The target is the chemotaxis protein CheW from Helicobacter: MNEQLKEVFDKQQNKKPTGEGVGFDEETLQVISFDVGSEEFAVPILNVKEIVKPIDYTRVPGTPNYVMGVFSLRGSIFPLINLRLRFGLSAIKQDQDTRYLVVYHKDEVVGFVIDKLNEAVRINYSDIDPVPDTISESEELMQGIGKREDRLITILRVENLLKRVF

The starting binder is a nanobody, numbered sequentially along its chain like the target: QVQLQESGGGLVQAGGSLRLSCAASGTIDSINAMGWYRQAPGKQREWVAGITSLGATVYADFVKGRFTISRDNAKNTVFLQMNSLKPEDTAVYYCNRGGGYRPSGGEPWGKGTQVTVSS

Backbone model:
Amino acid sequence: MNEQLKEVFDKQQNKKPTGEGVGFDEETLQVISFDVGSEEFAVPILNVKEIVKPIDYTRVPGTPNYVMGVFSLRGSIFPLINLRLRFGLSAIKQDQDTRYLVVYHKDEVVGFVIDKLNEAVRINYSDIDPVPDTISESEELMQGIGKREDRLITILRVENLLKRVF
Amino acid sequence: QVQLQESGGGLVQAGGSLRLSCAASGTIDSINAMGWYRQAPGKQREWVAGITSLGATVYADFVKGRFTISRDNAKNTVFLQMNSLKPEDTAVYYCNRGGGYRPSGGEPWGKGTQVTVSS
């Protein structure tokens, strides 16, 4: 577990949920929360390979503008995607909060540029409003909307997010 | 900086409808996620509805399917269709960025638009 991912887990262990139901032992989804623009997004923690600070990447010509290029991580090369551009937001200059979120599904691995890493969050499935993946192309990227405390968190559907890189 | 301008409020009888608009103008940032909020006299501002950047809509329980948030990206405008209005819906209505229970874009509140529902 890399240092950035460990930090996320350490933050979660210091934020014990309160008011969770006595006798409710169960169906929760654990996600890694992050910011892109003015919104909070998340991916299931089981799809997170690692989280790293920005590293050099190589531009690949002829790709969509949201594809920044490829980067090397411990001898493997992965695509790097600008999530702001992928979601139709304006690009911003990277800063000290910028992270690469490395996500996988099956054999596909992709790095995503995020504005800021938050923490791991446990959300009851009963607090997730599902979004069916057949409604519209933009809605295919959403697994659901998580409601936790005073936060609305868009939970991304990783398989569809990775499928559309190419 | 983004400037937010609410409009479409007014006086309406109970059971009636109003459509509020929130126009965004100004700087480079796009307005993909937006929320509607309201503040009745003597009460705290409360979240009413949100629309996320990917198009999902979420609503406060007290609107009970009476309100619908929508967005026209070509006009940089977010709407709140309010049907079956009740006197308890009387408030100043505001829009802001982020779509969640609290605004997350850092923009100051606009002037809002008054909605008054008579019995």
């Amino acid at each position: 577990m890399n240092e950035q991912l460990k930090e996320v887990f350490d933050k979660q262990q210091n934020k014990k949920p309160t008011g969770e139901g006595v006798g409710f032992d169960e169906e929760t989804l654990q996600v890694i929360s992050f910011d892109v623009g003015s919104e909070e997004f998340a991916v299931p923690i089981l799809n997170v390979k690692e989280i790293v600070k920005p590293i050099d990447y190589t531009r690949v010509p002829g790709t969509p503008n949201y594809v920044m290029g490829v980067f090397s991580l411990r001898g493997s090369i992965f695509p790097l995607i600008n999530l702001r551009l992928r979601f139709g937001l304006s690009a911003i200059k990277q800063d000290q909060d910028t992270r690469y979120l490395v996500v996988y599904h099956k054999d596909e691995v992709v790095g995503f540029v995020i504005d800021k890493l938050n923490e791991a969050v446990r959300i009851n499935y009963s607090d997730i409003d599902p979004v069916p993946d057949t409604i519209s192309e933009s809605e295919e990227l959403m697994q659901g909307i998580g409601k936790r405390e005073d936060r609305l968190i868009t939970i991304l559907r990783v398989e569809n997010l990775l499928k559309r890189v190419f | 900086q983004v400037q937010l301008q609410e409009s479409g409020g007014g006086l309406v009888q109970a059971g009636g409808s109003l459509r509020l608009s929130c126009a965004a103008s100004g700087t480079i940032d796009s307005i993909n996620a937006m929320g509607w909020y309201r503040q009745a006299p003597g009460k705290q501002r409360e979240w009413v509805a949100g629309i996320t950047s990917l198009g999902a809509t979420v609503y406060a329980d007290f609107v009970k399917g009476r309100f619908t948030i929508s967005r026209d990206n070509a006009k940089n405008t977010v709407f709140l269709q309010m049907n079956s209005l009740k006197p308890e819906d009387t408030a100043v209505y505001y829009c802001n960025r982020g779509g969640g229970y609290r605004p997350s874009g850092g923009e100051p509140w606009g002037k809002g638009t008054q909605v008054t529902v008579s019995s």

All structures and outcomes here were computed, and none was measured.

The first mutant was L54E/G100F. In the binder's CDR2, L54 rested against target F41, F87 and M142, while G100 in CDR3 grazed target L152. The pair was predicted to be a strongly affinity-reducing change, and the starting design remained the incumbent. No reliable pose emerged. Burying a carboxylate among hydrophobic side chains was probably costly, though F100 may have contributed.

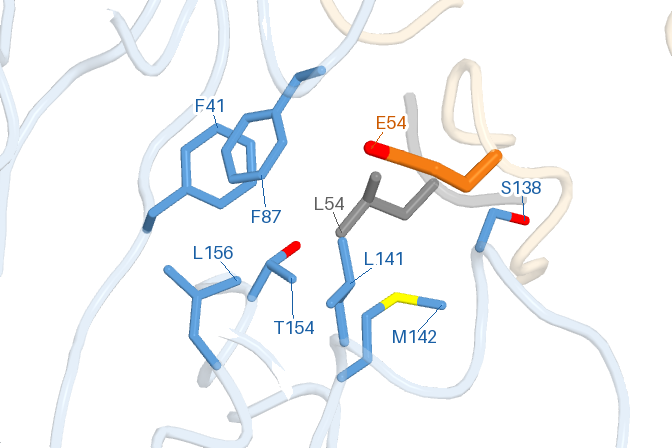
L54E overlaid on the earlier pose near target F41, F87 and M142, with the old side chain gray, the new orange and target residues blue. Only one of the repeated predictions is pictured each time, with dashes for its possible hydrogen bonds; the discussion ignores those that don't recur across predictions.

T52V altered a CDR2 threonine that brushed target E39, M142, I145 and T154. With valine in place, the target was predicted to be engaged better, and this mutant became the incumbent. V52 settled against target I145. Exchanging a hydroxyl for a methyl preserves the branched shape and likely suited this hydrophobic neighbor.

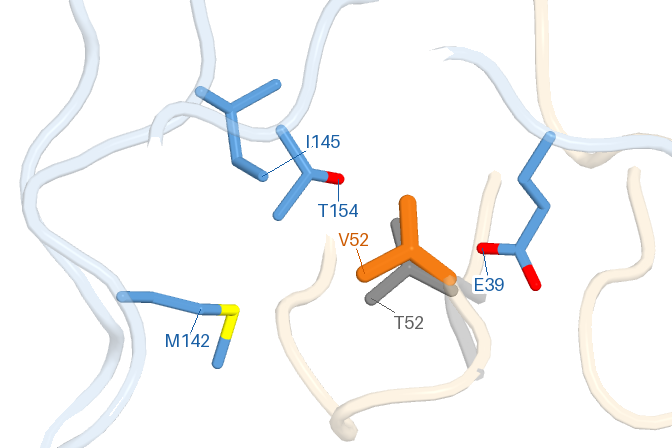
T52V among target E39, M142, I145 and T154.

In S53R/A56G/G100R, the original S53 hydrogen-bonded to target E39, A56 lay against target P132, M142 and I145, and G100 skimmed target L152. For predicted binding, the combination was beneficial, and it was carried forward. R53 kept the backbone bond to target E39, bonded to the backbone of F87 and G88, and leaned on L89, while G56 made only light contact. R100 met target K147, D150 and L152, pairing backbones with D150. The arginines' reach may have helped, but no edit was isolated.

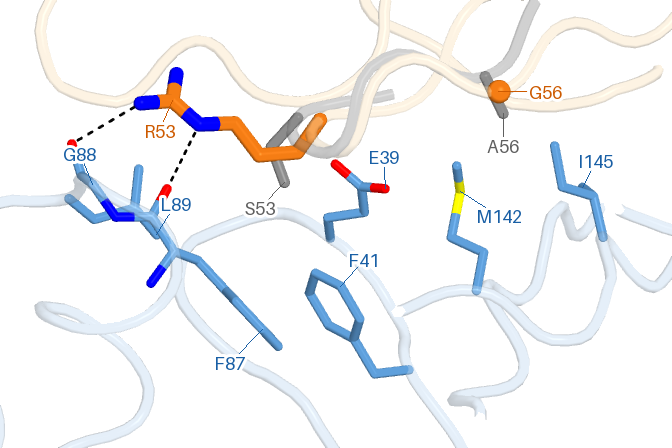
S53R and A56G near target E39, F87, G88, L89, M142 and I145.

D29E/S30Y/R100S changed two CDR1 residues, D29 lightly touching target L89 and S90 and S30 lightly touching target S38, along with the arginine lying against target K147, D150 and L152. The mutant was modelled as sharply affinity-reducing and was dropped. It could not be placed reliably. Serine lacks arginine's reach, but the larger CDR1 side chains could also have interfered.

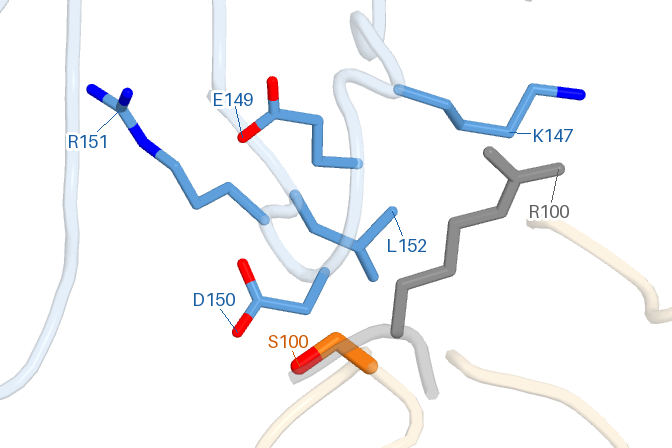
R100S beside target K147, D150 and L152.

L54V/T57I replaced the leucine seated on target F41, F87 and M142, and a CDR2 threonine at the fringe of target D129 and I145. The target was expected to be engaged far less well than by the incumbent, which stayed. The pose was uncertain. Valine is hydrophobic but shorter than leucine and may not have filled the site, although I57 clouds that inference.

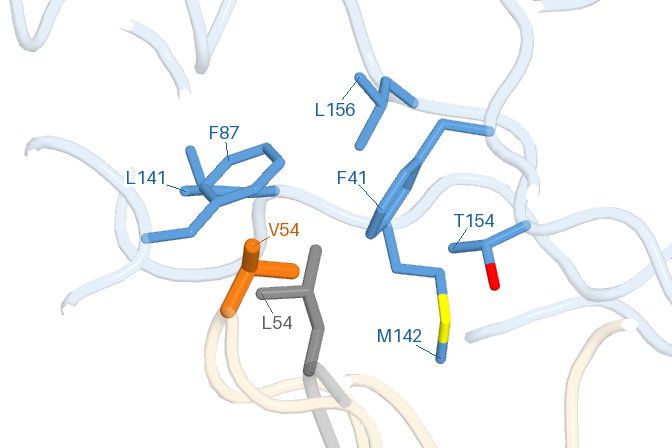
L54V facing target F41, F87 and M142.

In I31L/V58A, the CDR1 isoleucine had no lasting target contact, whereas V58 in CDR2 pressed against target D129, I145 and L152. The edits were beneficial for computed binding and gave the new incumbent. L31 just reached target E39, and A58 met target D129, I145 and K147. Binder Y59 gained backbone hydrogen bonds to target D129 and K147, and framework W47 met that lysine, though R100 lost its backbone pairing. The smaller alanine perhaps allowed a closer approach.

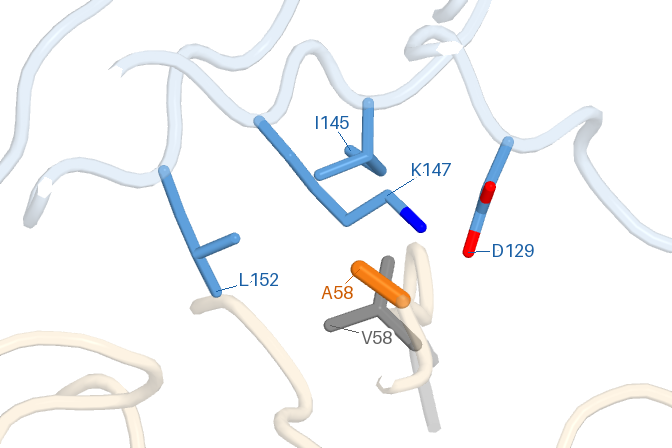
V58A beside target D129, I145, K147 and L152.

G56S/R100G altered a glycine skimming target V131, M142 and I145, and an arginine that now bonded to the backbone of target E149 and lay along D150, R151 and L152. This was a strongly affinity-reducing change in the prediction and was discarded. No dependable pose was found. Glycine at binder position 100 had been tolerated at the start, so crowding by S56 may have compounded the loss of arginine.

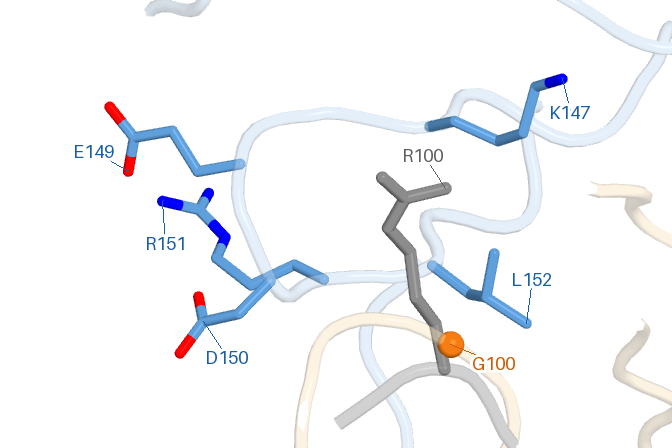
R100G overlaid on the earlier pose near target E149, D150, R151 and L152.

In N32Q/Y101R, the CDR1 asparagine brushed target S38 and E39, and the CDR3 tyrosine rested on target D150, pairing backbones with it. With both edits in place, the target was predicted to be engaged better, and the mutant took over as incumbent. Q32 remained peripheral. R101 kept the pairing and added a bond to the backbone of target E149 and contact with L152, while binder R53 formed a salt bridge with target E39. A flexible, positive side chain plausibly suited the acidic target loop, though Q32's share is unknown.

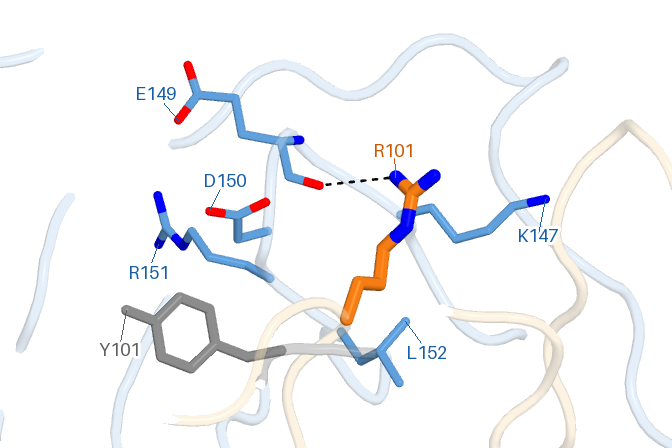
Y101R beside target E149, D150 and L152.

L54I/G56M changed the leucine on target F41, F87 and M142 and the glycine near target P132, M142 and I145. For expected binding, the pair was severely detrimental and was not kept. No trustworthy pose resulted. Isoleucine branches closer to the backbone than leucine and may have fitted poorly, or methionine may have lacked room.

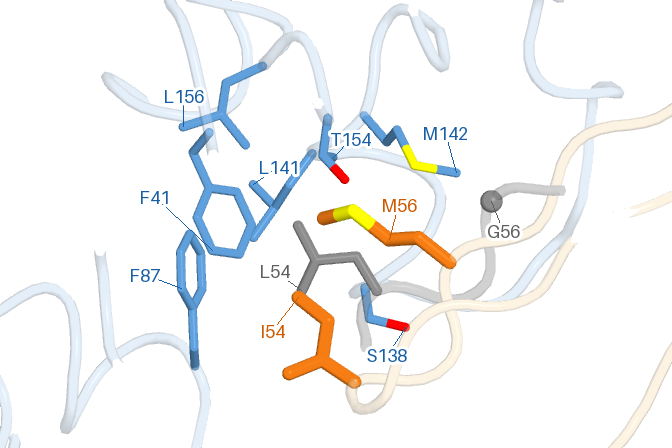
L54I and G56M near target F41, F87 and M142.

In R53H/G99M, the arginine formed a salt bridge with target E39 and lay across F87 and L89, while G99 in CDR3 grazed target L152. The mutant was predicted to be affinity-reducing, leaving the incumbent unchanged. H53 kept its backbone bond to target E39 and contact with F87 but lost the bridge, and M99 leaned on E39. The shorter, mostly neutral histidine was probably a poorer partner for glutamate, though methionine may also have mattered.

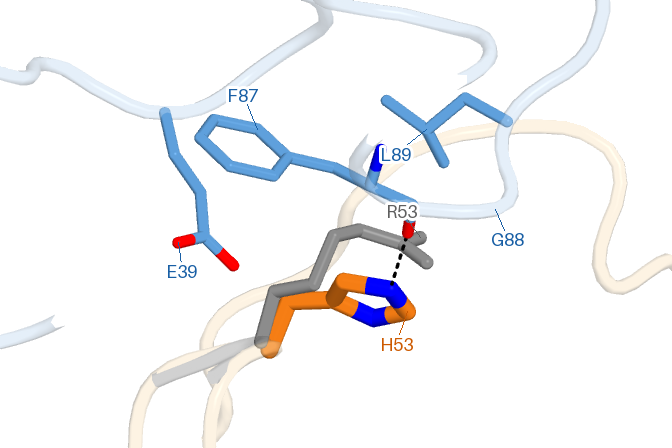
R53H among target E39, F87, G88 and L89.

V52P replaced a valine now in light contact with target E39, M142, I145 and T154. With proline there, the target was modelled as engaged far less well, and the edit was rejected. P52 met target I145, but binder R53 lost its salt bridge and its contact with target F87, and binder A58 left target D129. Proline's constrained backbone likely distorted CDR2.

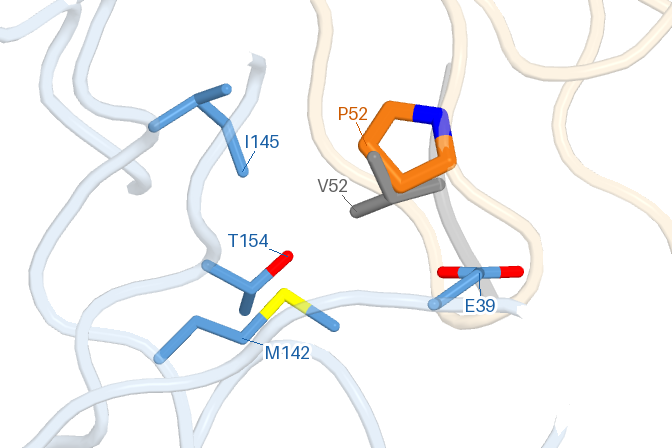
V52P among target E39, M142, I145 and T154.

G56N/T57S/R101I changed two CDR2 residues bordering target P132 and I145, and the arginine bonded to the backbone of target E149 and D150. For predicted binding, the set was highly detrimental, and the incumbent stood. N56 met target M142, S57 stayed peripheral, and I101 kept the pairing with target D150 but lost the bond to E149. Losing that bond and a positive charge may have hurt, but the contacts do not fully explain so large a drop.

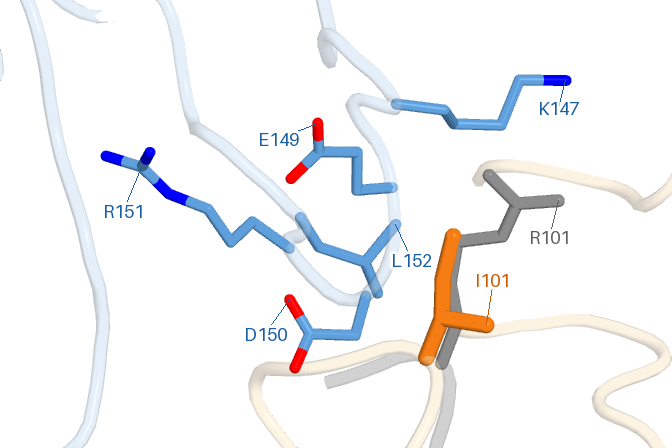
R101I beside target K147, E149, D150 and L152.

In L54D/Y59G, the leucine occupied the patch of target F41, F87 and M142, and the CDR2 tyrosine made backbone bonds to target D129 and K147. The change was computed to be strongly affinity-reducing and was set aside. The pose was unreliable. Aspartate probably suited the hydrophobic patch poorly, and glycine may have loosened the bonded backbone.

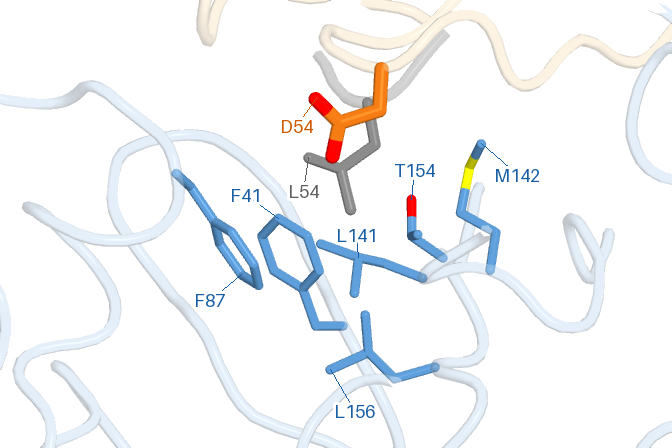
L54D overlaid on the earlier pose near target F41, F87 and M142.

V52A shortened the valine next to target E39, M142, I145 and T154. The target was expected to be engaged much less well, so valine stayed. A52 no longer reached target M142, and binder R53 again lost its salt bridge and its contact with target F87. Valine's bulk therefore seemed to help position the neighboring arginine, despite its own light contacts.

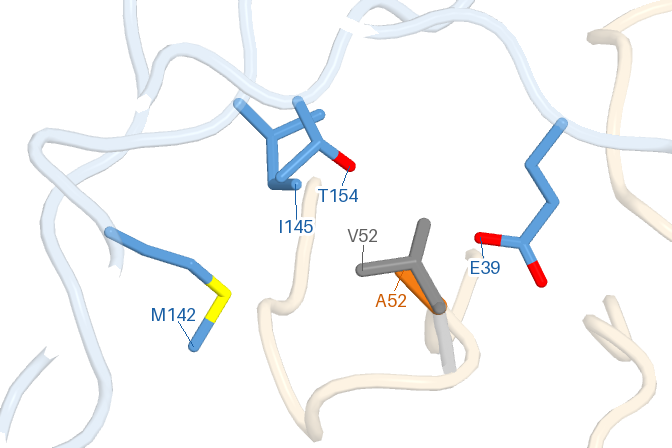
V52A among target E39, M142, I145 and T154.

V52Y/R101Y put tyrosines in place of the valine near target M142 and I145 and the arginine on target E149, D150 and L152. For modelled binding, this was severely detrimental, and neither edit was retained. No convincing pose emerged. Earlier incumbents had accommodated Y101, making an oversized ring at binder position 52 the likelier cause.

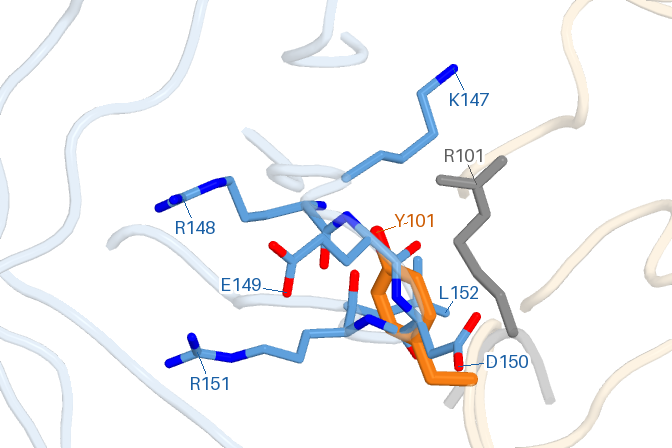
R101Y overlaid on the earlier pose near target E149, D150 and L152.

G55S/G56S/R101N replaced two CDR2 glycines skirting target P132 and M142, and the arginine bonded to target E149 and D150. The mutant was predicted to be sharply affinity-reducing, and the incumbent remained. It could not be positioned with confidence. The serines may have strained or crowded the loop, while asparagine lacks arginine's charge and reach.

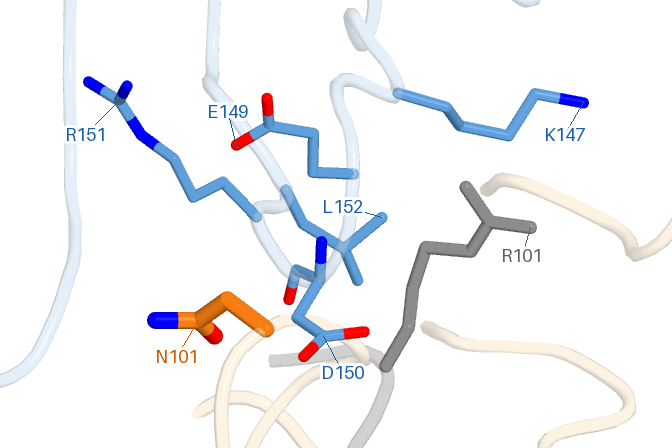
R101N overlaid on the earlier pose near target E149, D150 and L152.

The best design overall carried I31L/N32Q/T52V/S53R/A56G/V58A/G100R/Y101R and was predicted to bind far better than the start, with a confidently modelled interface: QVQLQESGGGLVQAGGSLRLSCAASGTIDSLQAMGWYRQAPGKQREWVAGIVRLGGTAYADFVKGRFTISRDNAKNTVFLQMNSLKPEDTAVYYCNRGGRRRPSGGEPWGKGTQVTVSS

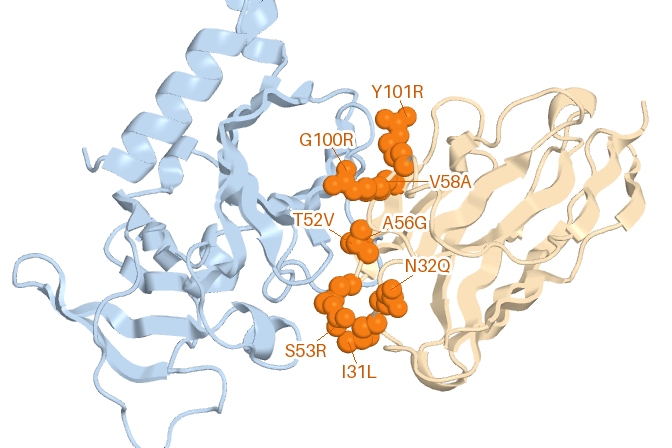
The final complex, with the target pale blue, the binder pale orange and side chains differing from the start as orange spheres.

Against CheW, the predictions favor a binder with leucine at 54 for the hydrophobic patch of target F41, F87 and M142, and arginine at 53 for target E39, supported by valine at 52. They favor small residues nearby, glycine at 55 and 56 and alanine at 58, with the backbone of binder Y59 bonding to target D129 and K147. From the framework, W47 covers target K147 and L152, while D61 and K64 form salt bridges with target K147 and D129, respectively. In CDR3, arginines at 100 to 102 are favored near the acidic target loop of E149 and D150.

The predictions argue most directly against proline or alanine at binder position 52. Acidic or beta-branched residues at 54, enlarging 56 and removing the arginines at 53, 100 or 101 also appear best avoided, although each was tested only alongside other edits.